Building a minibinder for an HxlR-type bacterial domain

An isoleucine sits exposed in a loop of this target, with two prolines directly behind it. The three make a stiff, greasy ridge, while much of the surface around them is charged. The target is an HTH hxlR-type domain-containing protein from Bacteria, a member of a family of DNA-binding transcription regulators. The binder is a minibinder of 88 residues.

Target sequence: MSECKSPVSTALSLIGGKWKIAIIYNLRLEPVRFGELKRILAPITQQMLTKQLREMERDCLINRKVYEVIPPKVEYSLTDFGQSFMPVMESLCKWSTENKELMQSISKDSRVG
Starting binder sequence: SSEAEIIALAKKYVNDPDLFYNGLALAKKTGSEELVDAFLIFVDYAYYYAELKKKKGAKKEEKIVLEDLKESYKELKEAAEEVEKKNQ

Computed backbone of the complex, before any changes:
């Protein structure tokens, strides 16, 4: 990427939106079964969760494991690439906490809500 | 389909593994990733619901999973209908 946009803008195109960061977070420790992930992310619909997961698999952030045995399971886990985002997420959390007062004043009713 | 019919269908899958293997093979033959995914998710929920019915004190989780089972059946039906439309 040699454009005017920063490498951060490129990263946000991969992980942006309402659901993808939450999915990464909930896959951080161990593989998670589709149904459990859906319950954690309520009120996400099956259609929306499936869409998000397909995009993330295409973008190499997660692995999908289908157990075609009895009992069948569909599980998701982070790739090494997906896992590498965790320190970034922690840094964003720290930055937000350190700037809490200012961010609270910015996000009030003067913004689109 | 009523809730009772969906529960009955789920029980059939749990009690007859050949339904899973045969159904999966048929779904794969259609070439529809959506149908294969919907089928896998439905049968996964069928087994999960059956396991919860055996557990003590899981009534709240059981109700949530039942609603998800019903949603997965709806998605399975819709995916099957889309395949049928493509064959016309």
């Amino acid at each position: 990427m040699s454009e005017c946009k920063s490498p951060v803008s490129t990263a946000l195109s991969l992980i942006g939106g309402k659901w993808k960061i939450a999915i990464i977070y909930n896959l951080r420790l161990e593989p998670v079964r589709f149904g459990e992930l859906k319950r954690i992310l309520a009120p996400i619909t099956q259609q929306m969760l499936t869409k998000q997961l397909r995009e993330m698999e295409r973008d190499c952030l997660i692995n999908r494991k289908v157990y075609e045995v009895i009992p069948p399971k569909v599980e998701y886990s982070l790739t090494d690439f997906g896992q590498s985002f965790m320190p970034v997420m922690e840094s964003l959390c720290k930055w937000s906490t350190e700037n809490k007062e200012l961010m609270q004043s910015i996000s009030k009713d003067s913004r689109v809500g | 389909s009523s809730e009772a019919e969906i529960i009955a269908l789920a029980k059939k899958y749990v009690n007859d593994p050949d339904l899973f293997y045969n159904g999966l093979a048929l779904a794969k033959k259609t070439g529809s990733e959506e149908l294969v995914d919907a089928f896998l998710i439905f049968v996964d929920y069928a087994y999960y619901y059956a396991e919860l019915k055996k557990k003590k004190g899981a009534k709240k989780e059981e109700k949530i999973v039942l609603e998800d089972l019903k949603e997965s059946y709806k998605e399975l039906k819709e995916a099957a209908e889309e395949v049928e439309k493509k064959n016309q």

That isoleucine is Ile70, followed by Pro71 and Pro72. In the starting model, Pro17, Phe20 and Tyr21 on the binder's helix 2 and Tyr47 on its helix 3 covered the ridge. Farther along, the binder's Asp37 faced the target's Arg54 and Arg64, and Asp68 and Glu71 on helix 4 faced the target's Lys38. Nothing here was measured: a structure prediction model supplied the poses, and its scoring of each variant's interface supplied the binding changes. Each step was compared with the working design, meaning the best one so far.

Step 1. The edits to the starting design were Glu34→Asp, Glu71→Ala and Ser72→Glu. Glu34 on helix 3 only grazed the target's Arg54. Glu71 paired with the target's Lys38 and hydrogen-bonded to the backbone of Gln46, which Ser72 merely brushed. Computed against the working design, the trio came out strongly negative for binding, so it was dropped. Asp34 did form a salt bridge with the target's Arg54, and Glu72 picked up Lys38. Perhaps an acid at 72 could not stand in for the one lost at 71.

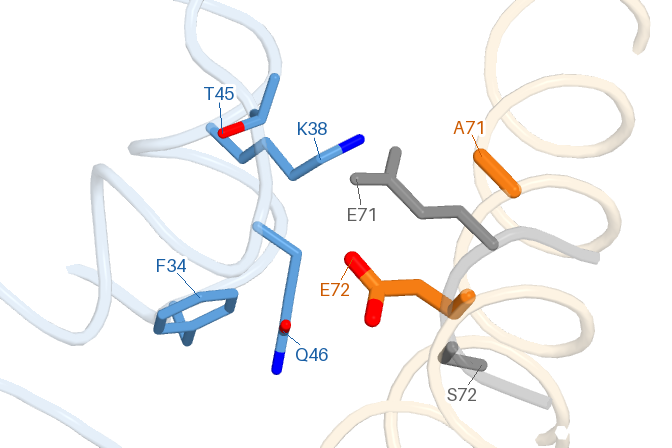
Glu71→Ala and Ser72→Glu near the target's Phe34, Lys38, Thr45 and Gln46, with old side chains gray, new ones orange and target residues blue. Only one of the repeated predictions is pictured each time, with dashes for its possible hydrogen bonds; the text counts only contacts that most of the models share.

Step 2. Next came Tyr21→Arg, Glu33→Met and Glu71→Leu. Tyr21 lay against the target's Val69 and Ile70, Glu33 grazed Arg54, and Glu71 held Lys38 and Gln46 as before. A note on this set: it was predicted to weaken affinity for the target by a wide margin, and the working design stayed put. Arg21 kept only a faint touch on the target's Glu68, and Leu71 a faint one on Gln46. An uncharged leucine cannot pair with a lysine, which probably hurt, though the edits were not separated.

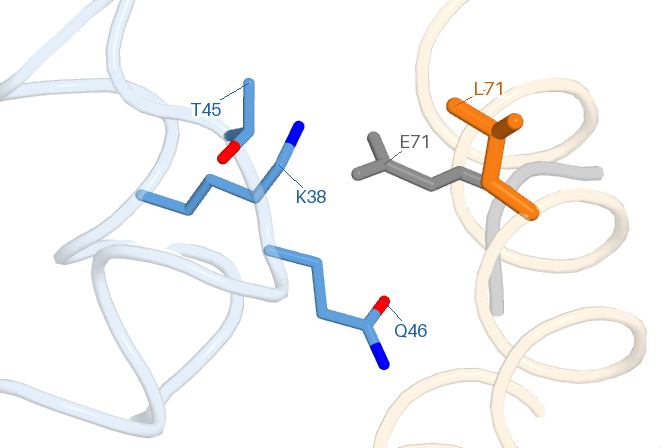
Glu71→Leu, drawn with the target's Lys38, Thr45 and Gln46.

Step 3. The edits were Ile6→Val on helix 1, Leu19→Ala on helix 2 and Asp37→Asn on helix 3. The first two positions had no lasting contact with the target, while Asp37 bridged the target's Arg54 and Arg64. This variant was flagged as probably indistinguishable from the working design, which was kept. Asn37 still hydrogen-bonded to the target's Arg64. A neutral but polar side chain may have been enough here.

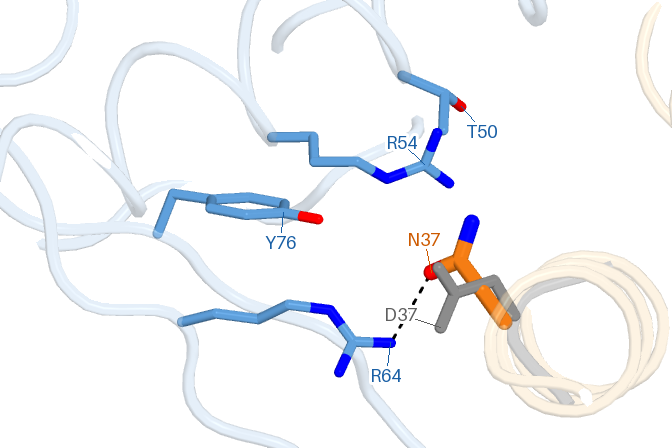
Asp37→Asn, drawn with the target's Thr50, Arg54, Arg64 and Tyr76.

Step 4. Phe20→Leu, Tyr21→Lys and Glu33→Arg were made together. Phe20 covered the target's Glu68, Ile70 and Pro72, Tyr21 its Val69 and Ile70, and Glu33 just reached Arg54. Modelled in complex with the target, the variant was seemingly no different as a binder, and none of it was carried forward. Leu20 kept Ile70 and Pro72, as another greasy side chain might. Lys21 lost its hold on the target, while Arg33 paired with the target's Glu57 despite lying close to the like-charged Arg64.

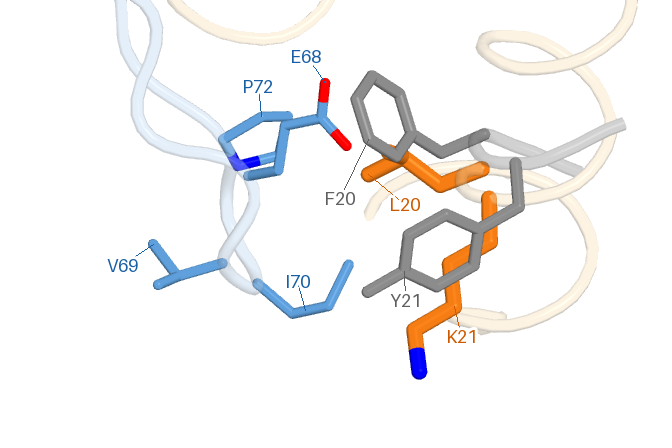
Phe20→Leu and Tyr21→Lys, drawn with the target's Glu68, Val69, Ile70 and Pro72.

Step 5. This step combined Tyr21→Phe, Glu33→Asp and Glu75→Thr. Tyr21 sat on the target's Val69 and Ile70, Glu33 skimmed Arg54, and Glu75 on helix 4 rested on Gln46. Applied to this binder, the edits were predicted to yield a binder equivalent to the working design, which stood. Phe21 and Thr75 kept their predecessors' contacts, and Asp33 touched nothing lastingly. Phenylalanine keeps tyrosine's aromatic ring, so the hydroxyl was probably dispensable.

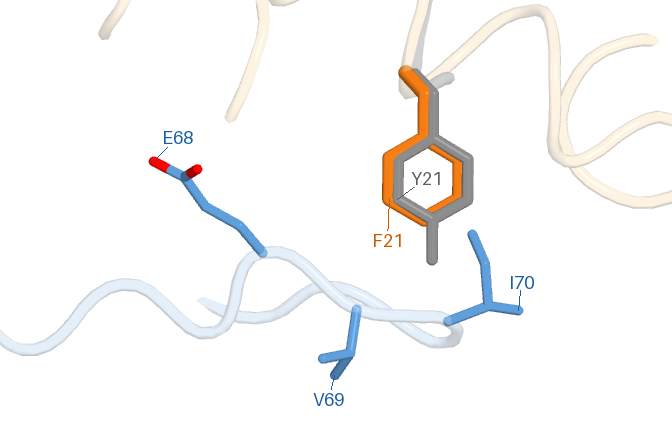
Tyr21→Phe, drawn with the target's Glu68, Val69 and Ile70.

Step 6. Two edits were tried: Pro17→Gly and Glu71→Gln. Pro17 on helix 2 pressed against the target's Ile70, and Glu71 served Lys38 and Gln46. Against the working design, the computed result was heavily negative for binding, and both edits were discarded. Gly17 scarcely met the target's Ile70, and Gln71 had no lasting contact, although the binder's Glu75 gained a hydrogen bond to the backbone of the target's Gln47. Glutamine is close to glutamate in size but uncharged, so the missing charge near Lys38 is a plausible culprit, alongside the lost proline.

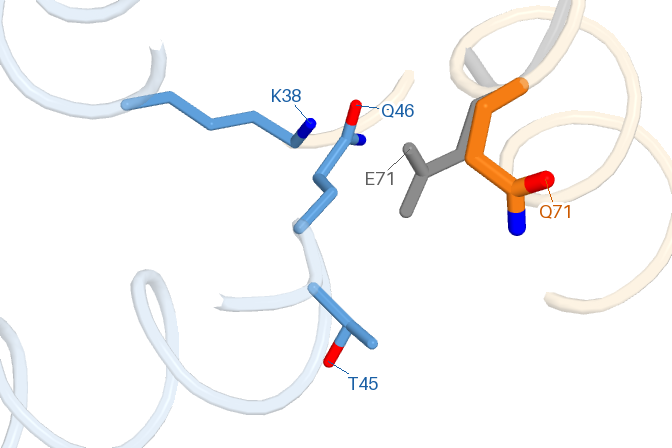
Glu71→Gln, drawn with the target's Lys38, Thr45 and Gln46.

Step 7. Glu34→Asp returned, this time with Tyr48→Glu. Both positions are on helix 3. Glu34 grazed the target's Arg54, and Tyr48 made only slight contact with Arg33 and Arg39. The note on this pair: predicted to improve affinity for the target. Both edits were carried forward. Asp34 formed a salt bridge with the target's Arg54, and Glu48 formed one with Arg39. Acids facing arginines are a natural match, but the pair was tested together, so neither edit can claim the gain.

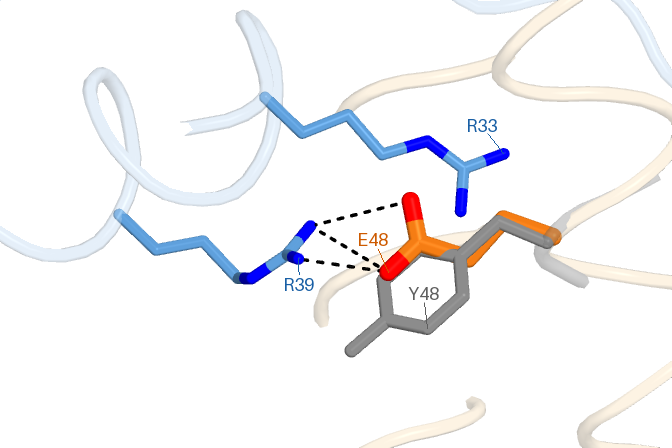
Tyr48→Glu, drawn with the target's Arg33 and Arg39.

Step 8. On top of Asp34 and Glu48 came Gly23→Thr and Ala27→Tyr, both on helix 2. Neither original residue had a lasting contact with the target. The variant was flagged as probably looser than the working design, so it went no further. The new side chains did not reach the target either. Phe20 lost the target's Glu68, and Asp44 lost a hydrogen bond to the backbone of Val74, but these contacts do not really explain the result. The added bulk may have disturbed the binder itself.

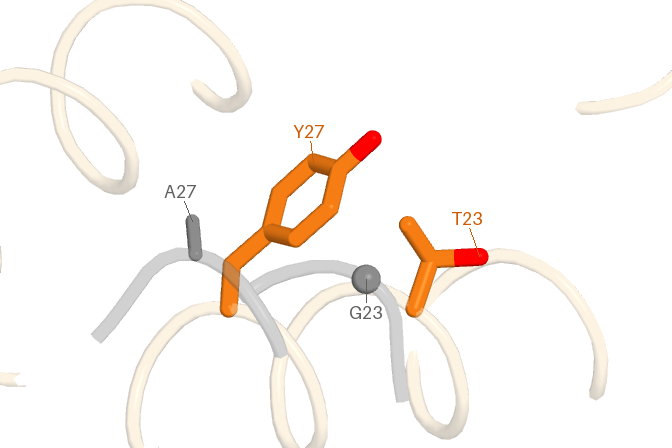
Gly23→Thr and Ala27→Tyr, with no target residue close enough to be drawn.

Step 9. Tyr21→Arg came back, with Val43→Leu and Glu75→Ser. Tyr21 covered the target's Val69 and Ile70, Val43 on helix 3 lay on Pro72, and Glu75 rested on Gln46. In its modelled complex, the variant was seemingly a weaker binder, and the working design was unchanged. All three contacts thinned to light touches, on the target's Ile70, Pro72 and Gln46 respectively. Serine is much smaller than glutamate, which may explain the thinning at 75. The overall loss cannot be divided among the edits.

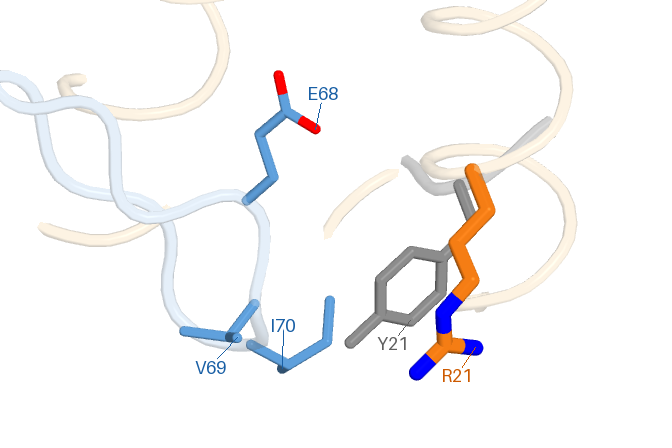
Tyr21→Arg, drawn with the target's Glu68, Val69 and Ile70.

Step 10. Here the edits were Tyr21→His and Glu71→Arg. Tyr21 still sat on the target's Val69 and Ile70, and Glu71 still bridged Lys38 and hydrogen-bonded to the backbone of Gln46. Applied to this binder, the pair was predicted to yield a looser binder of the target, and it was rejected. His21 only skimmed the target's Glu68 and Val69. Arg71 put a positive charge beside the target's positive Lys38, and that repulsion probably contributed.

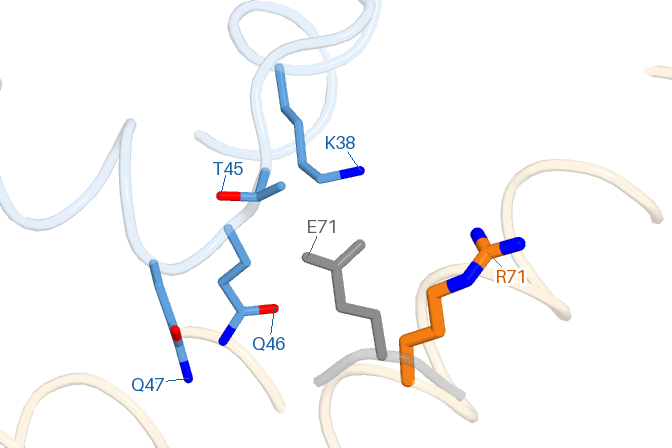
Glu71→Arg, drawn with the target's Lys38, Thr45, Gln46 and Gln47.

Step 11. Three edits went in: Glu33→Lys, Asp37→Ala and Glu75→Leu. Glu33 grazed the target's Arg54, Asp37 bridged Arg54 and Arg64, and Glu75 rested on Gln46. Computed against the working design, the set was positive for binding, and all three edits were kept. Residue 33 now hydrogen-bonded through its own backbone to the target's Arg64, and Ala37 lay against that same arginine. Asp34 added a salt bridge to Arg64, while Leu75 covered both Gln46 and Gln47. The greasier leucine may have helped by covering more surface, but the step does not isolate it.

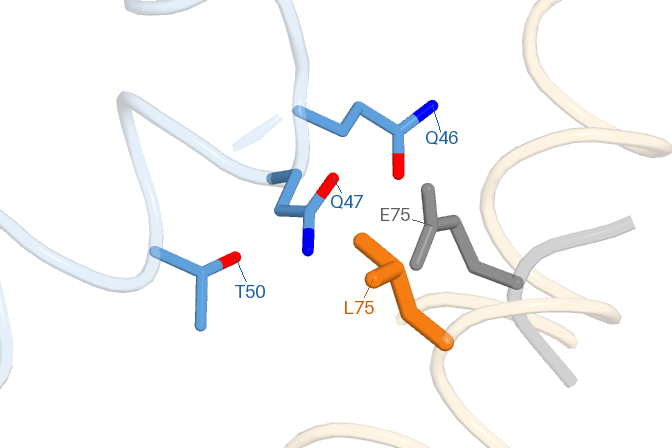
Glu75→Leu, drawn with the target's Gln46, Gln47 and Thr50.

Step 12. Asp44→Ala and Tyr47→Phe followed, both on helix 3. In the updated design, Asp44 paired with the target's Arg33 and also met Pro72 and Lys73, while Tyr47 covered Ile70, Pro71 and Pro72. The note on this pair: predicted to leave affinity for the target as it was. The working design stayed. Phe47 kept the whole ridge, presumably because its ring is what matters there. Ala44 kept only the target's Pro72, and the binder's Glu48 lost its bridge to Arg33.

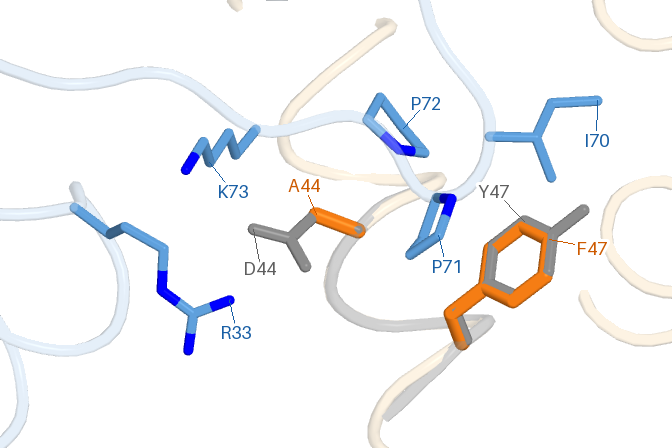
Asp44→Ala and Tyr47→Phe, drawn with the target's Arg33, Ile70, Pro71, Pro72 and Lys73.

Step 13. The edits were Ala37→Gly, Asp68→Asn and Ser72→Ala. Ala37 lay on the target's Arg64. Asp68 bridged Lys38 and hydrogen-bonded through its backbone to Gln46, which Ser72 lightly touched. This set was flagged as probably much looser than the working design and was set aside. Gly37 hardly met the target's Arg64, Asn68 kept only a hydrogen bond to Lys38, and Ala72 behaved like the serine. The lost charge at 68 is a reasonable suspect, even though Glu71 regained a bridge to Lys38.

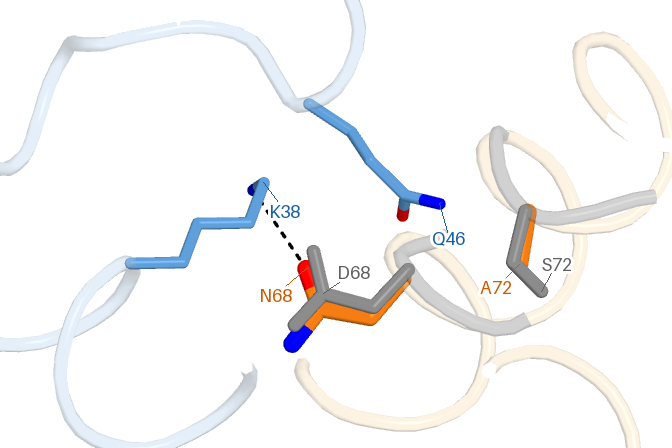
Asp68→Asn and Ser72→Ala, drawn with the target's Lys38 and Gln46.

Step 14. Asp44→Leu, Tyr45→Phe and Glu82→Gln were combined. Asp44 held the target's Arg33, Pro72 and Lys73, Tyr45 rested on Gly35 and Gln46, and Glu82 touched nothing lastingly. The modelled complex suggested a weaker binder, so nothing changed in the working design. Leu44 kept the target's Pro72, and Phe45 moved to Phe34. Alanine at 44 had also given up the Arg33 bridge without a predicted cost, so that loss alone is a poor explanation; leucine's bulk or the change at 45 may matter more.

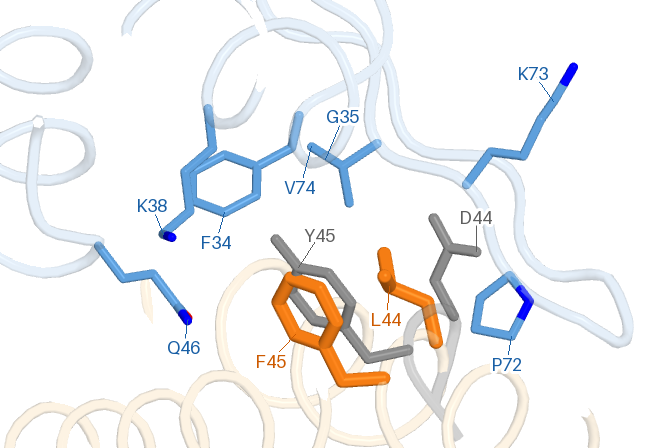
Asp44→Leu and Tyr45→Phe, drawn with the target's Phe34, Gly35, Lys38, Gln46, Pro72, Lys73 and Val74.

Step 15. Next were Lys28→Arg, Val36→Ala and Glu71→Asp. Lys28 paired with the target's Glu68, which Val36 just touched, and Glu71 hydrogen-bonded to the backbone of Gln46. Applied to this binder, the edits were predicted to yield an equivalent binder, and the working design was retained. Arg28 kept the bridge to the target's Glu68, and Ala36 touched nothing. Asp71 stayed against Gln46 without the hydrogen bond. Charge was conserved at both 28 and 71, which may be why little changed.

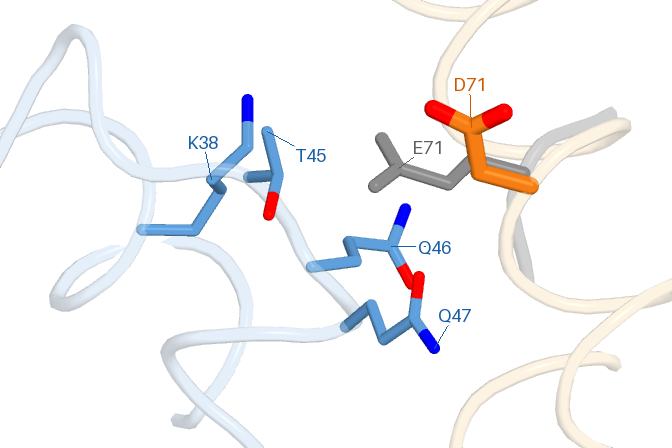
Glu71→Asp, drawn with the target's Lys38, Thr45, Gln46 and Gln47.

Step 16. Ile41→Phe and Glu71→Tyr were paired. Ile41 on helix 3 nestled against the target's Phe34 and Val74, and Glu71 held Gln46. Against the working design, the computed change was sharply negative for binding, and both edits were dropped. Phe41 kept its neighbors, and Tyr71 covered the target's Gln46 and Gln47. Extra contact at 71 evidently did not rescue the variant, perhaps because tyrosine brings no negative charge near Lys38.

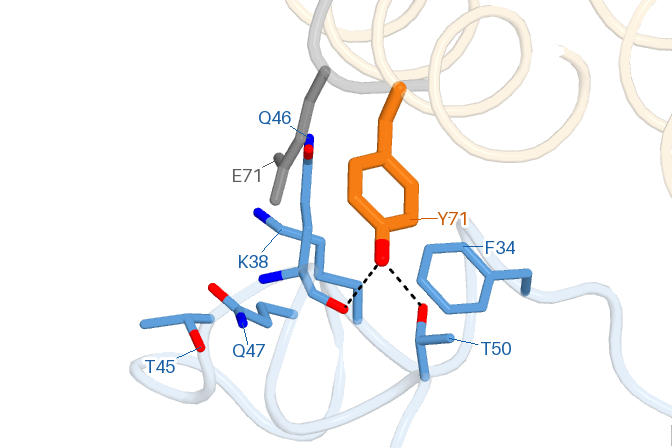
Glu71→Tyr, drawn with the target's Phe34, Lys38, Thr45, Gln46, Gln47 and Thr50.

Step 17. The edits were Asp34→Lys and Glu48→Tyr. Asp34 bridged the target's Arg54 and Arg64, and Glu48 bridged Arg33 and Arg39. The note on this pair: predicted to weaken affinity for the target severely. It was not adopted. Lys34 sat close to the like-charged Arg54, while Tyr48 rested on Arg39 with no salt bridge. Swapping attraction for repulsion at 34 is a likely part of the loss.

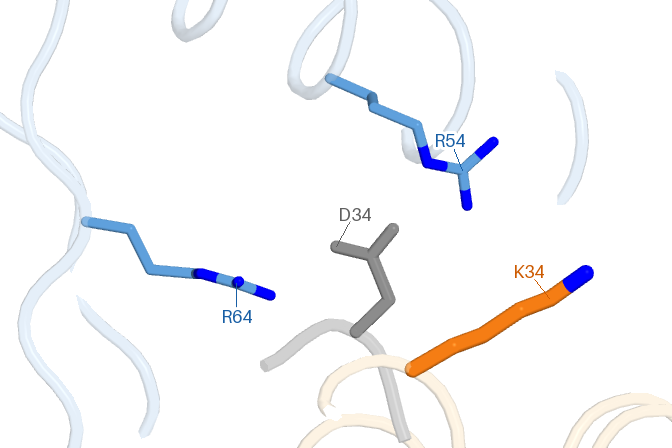
Asp34→Lys, drawn with the target's Arg54 and Arg64.

The best design overall was therefore the one from step 11, carrying Glu33→Lys, Glu34→Asp, Asp37→Ala, Tyr48→Glu and Glu75→Leu. It was predicted to bind far more tightly than the start, with a confidently modelled interface.

Final binder sequence: SSEAEIIALAKKYVNDPDLFYNGLALAKKTGSKDLVAAFLIFVDYAYEYAELKKKKGAKKEEKIVLEDLKESYKLLKEAAEEVEKKNQ

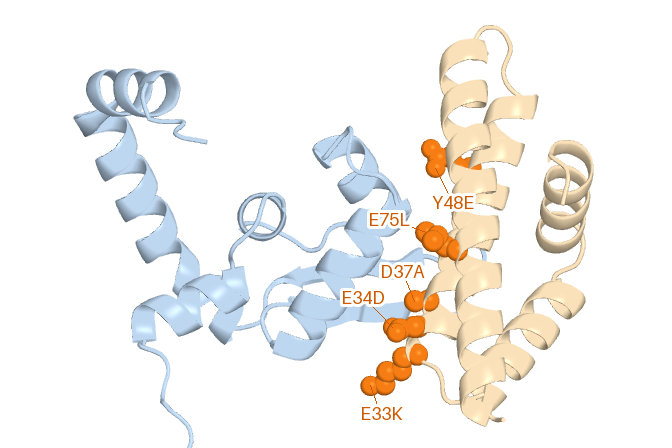
The whole final complex, with the target pale blue, the binder pale orange and the side chains that differ from the start shown as orange spheres.

What does this target want from a binder? Around Ile70, Pro71 and Pro72, the predictions favored greasy cover from helix 2 and helix 3. Phenylalanine served as well as tyrosine at 47, and leucine was tolerated at 20. Pro17 is worth keeping, since glycine there appeared in a large loss. Position 21 was more forgiving than its contacts suggest: phenylalanine and even lysine came out flat, though arginine and histidine appeared only in losing sets.

Toward the target's arginines, the predictions favored acids at 34 and 48, with some doubt because Asp34 also appeared in the losing first step. Lysine at 34 is best avoided. Position 37 did not need its charge: asparagine was flat and alanine was part of a gain, while glycine fell in a losing set.

Near the target's Lys38 and Gln46, the predictions favored acids at 68 and 71. Aspartate was tolerated at 71, whereas alanine, leucine, glutamine, arginine and tyrosine all sat in losing sets, always alongside other edits. At 75, leucine was part of a gain, threonine was flat, and serine came with a loss. Finally, the predictions gave no support to added bulk at 23 and 27, away from the target.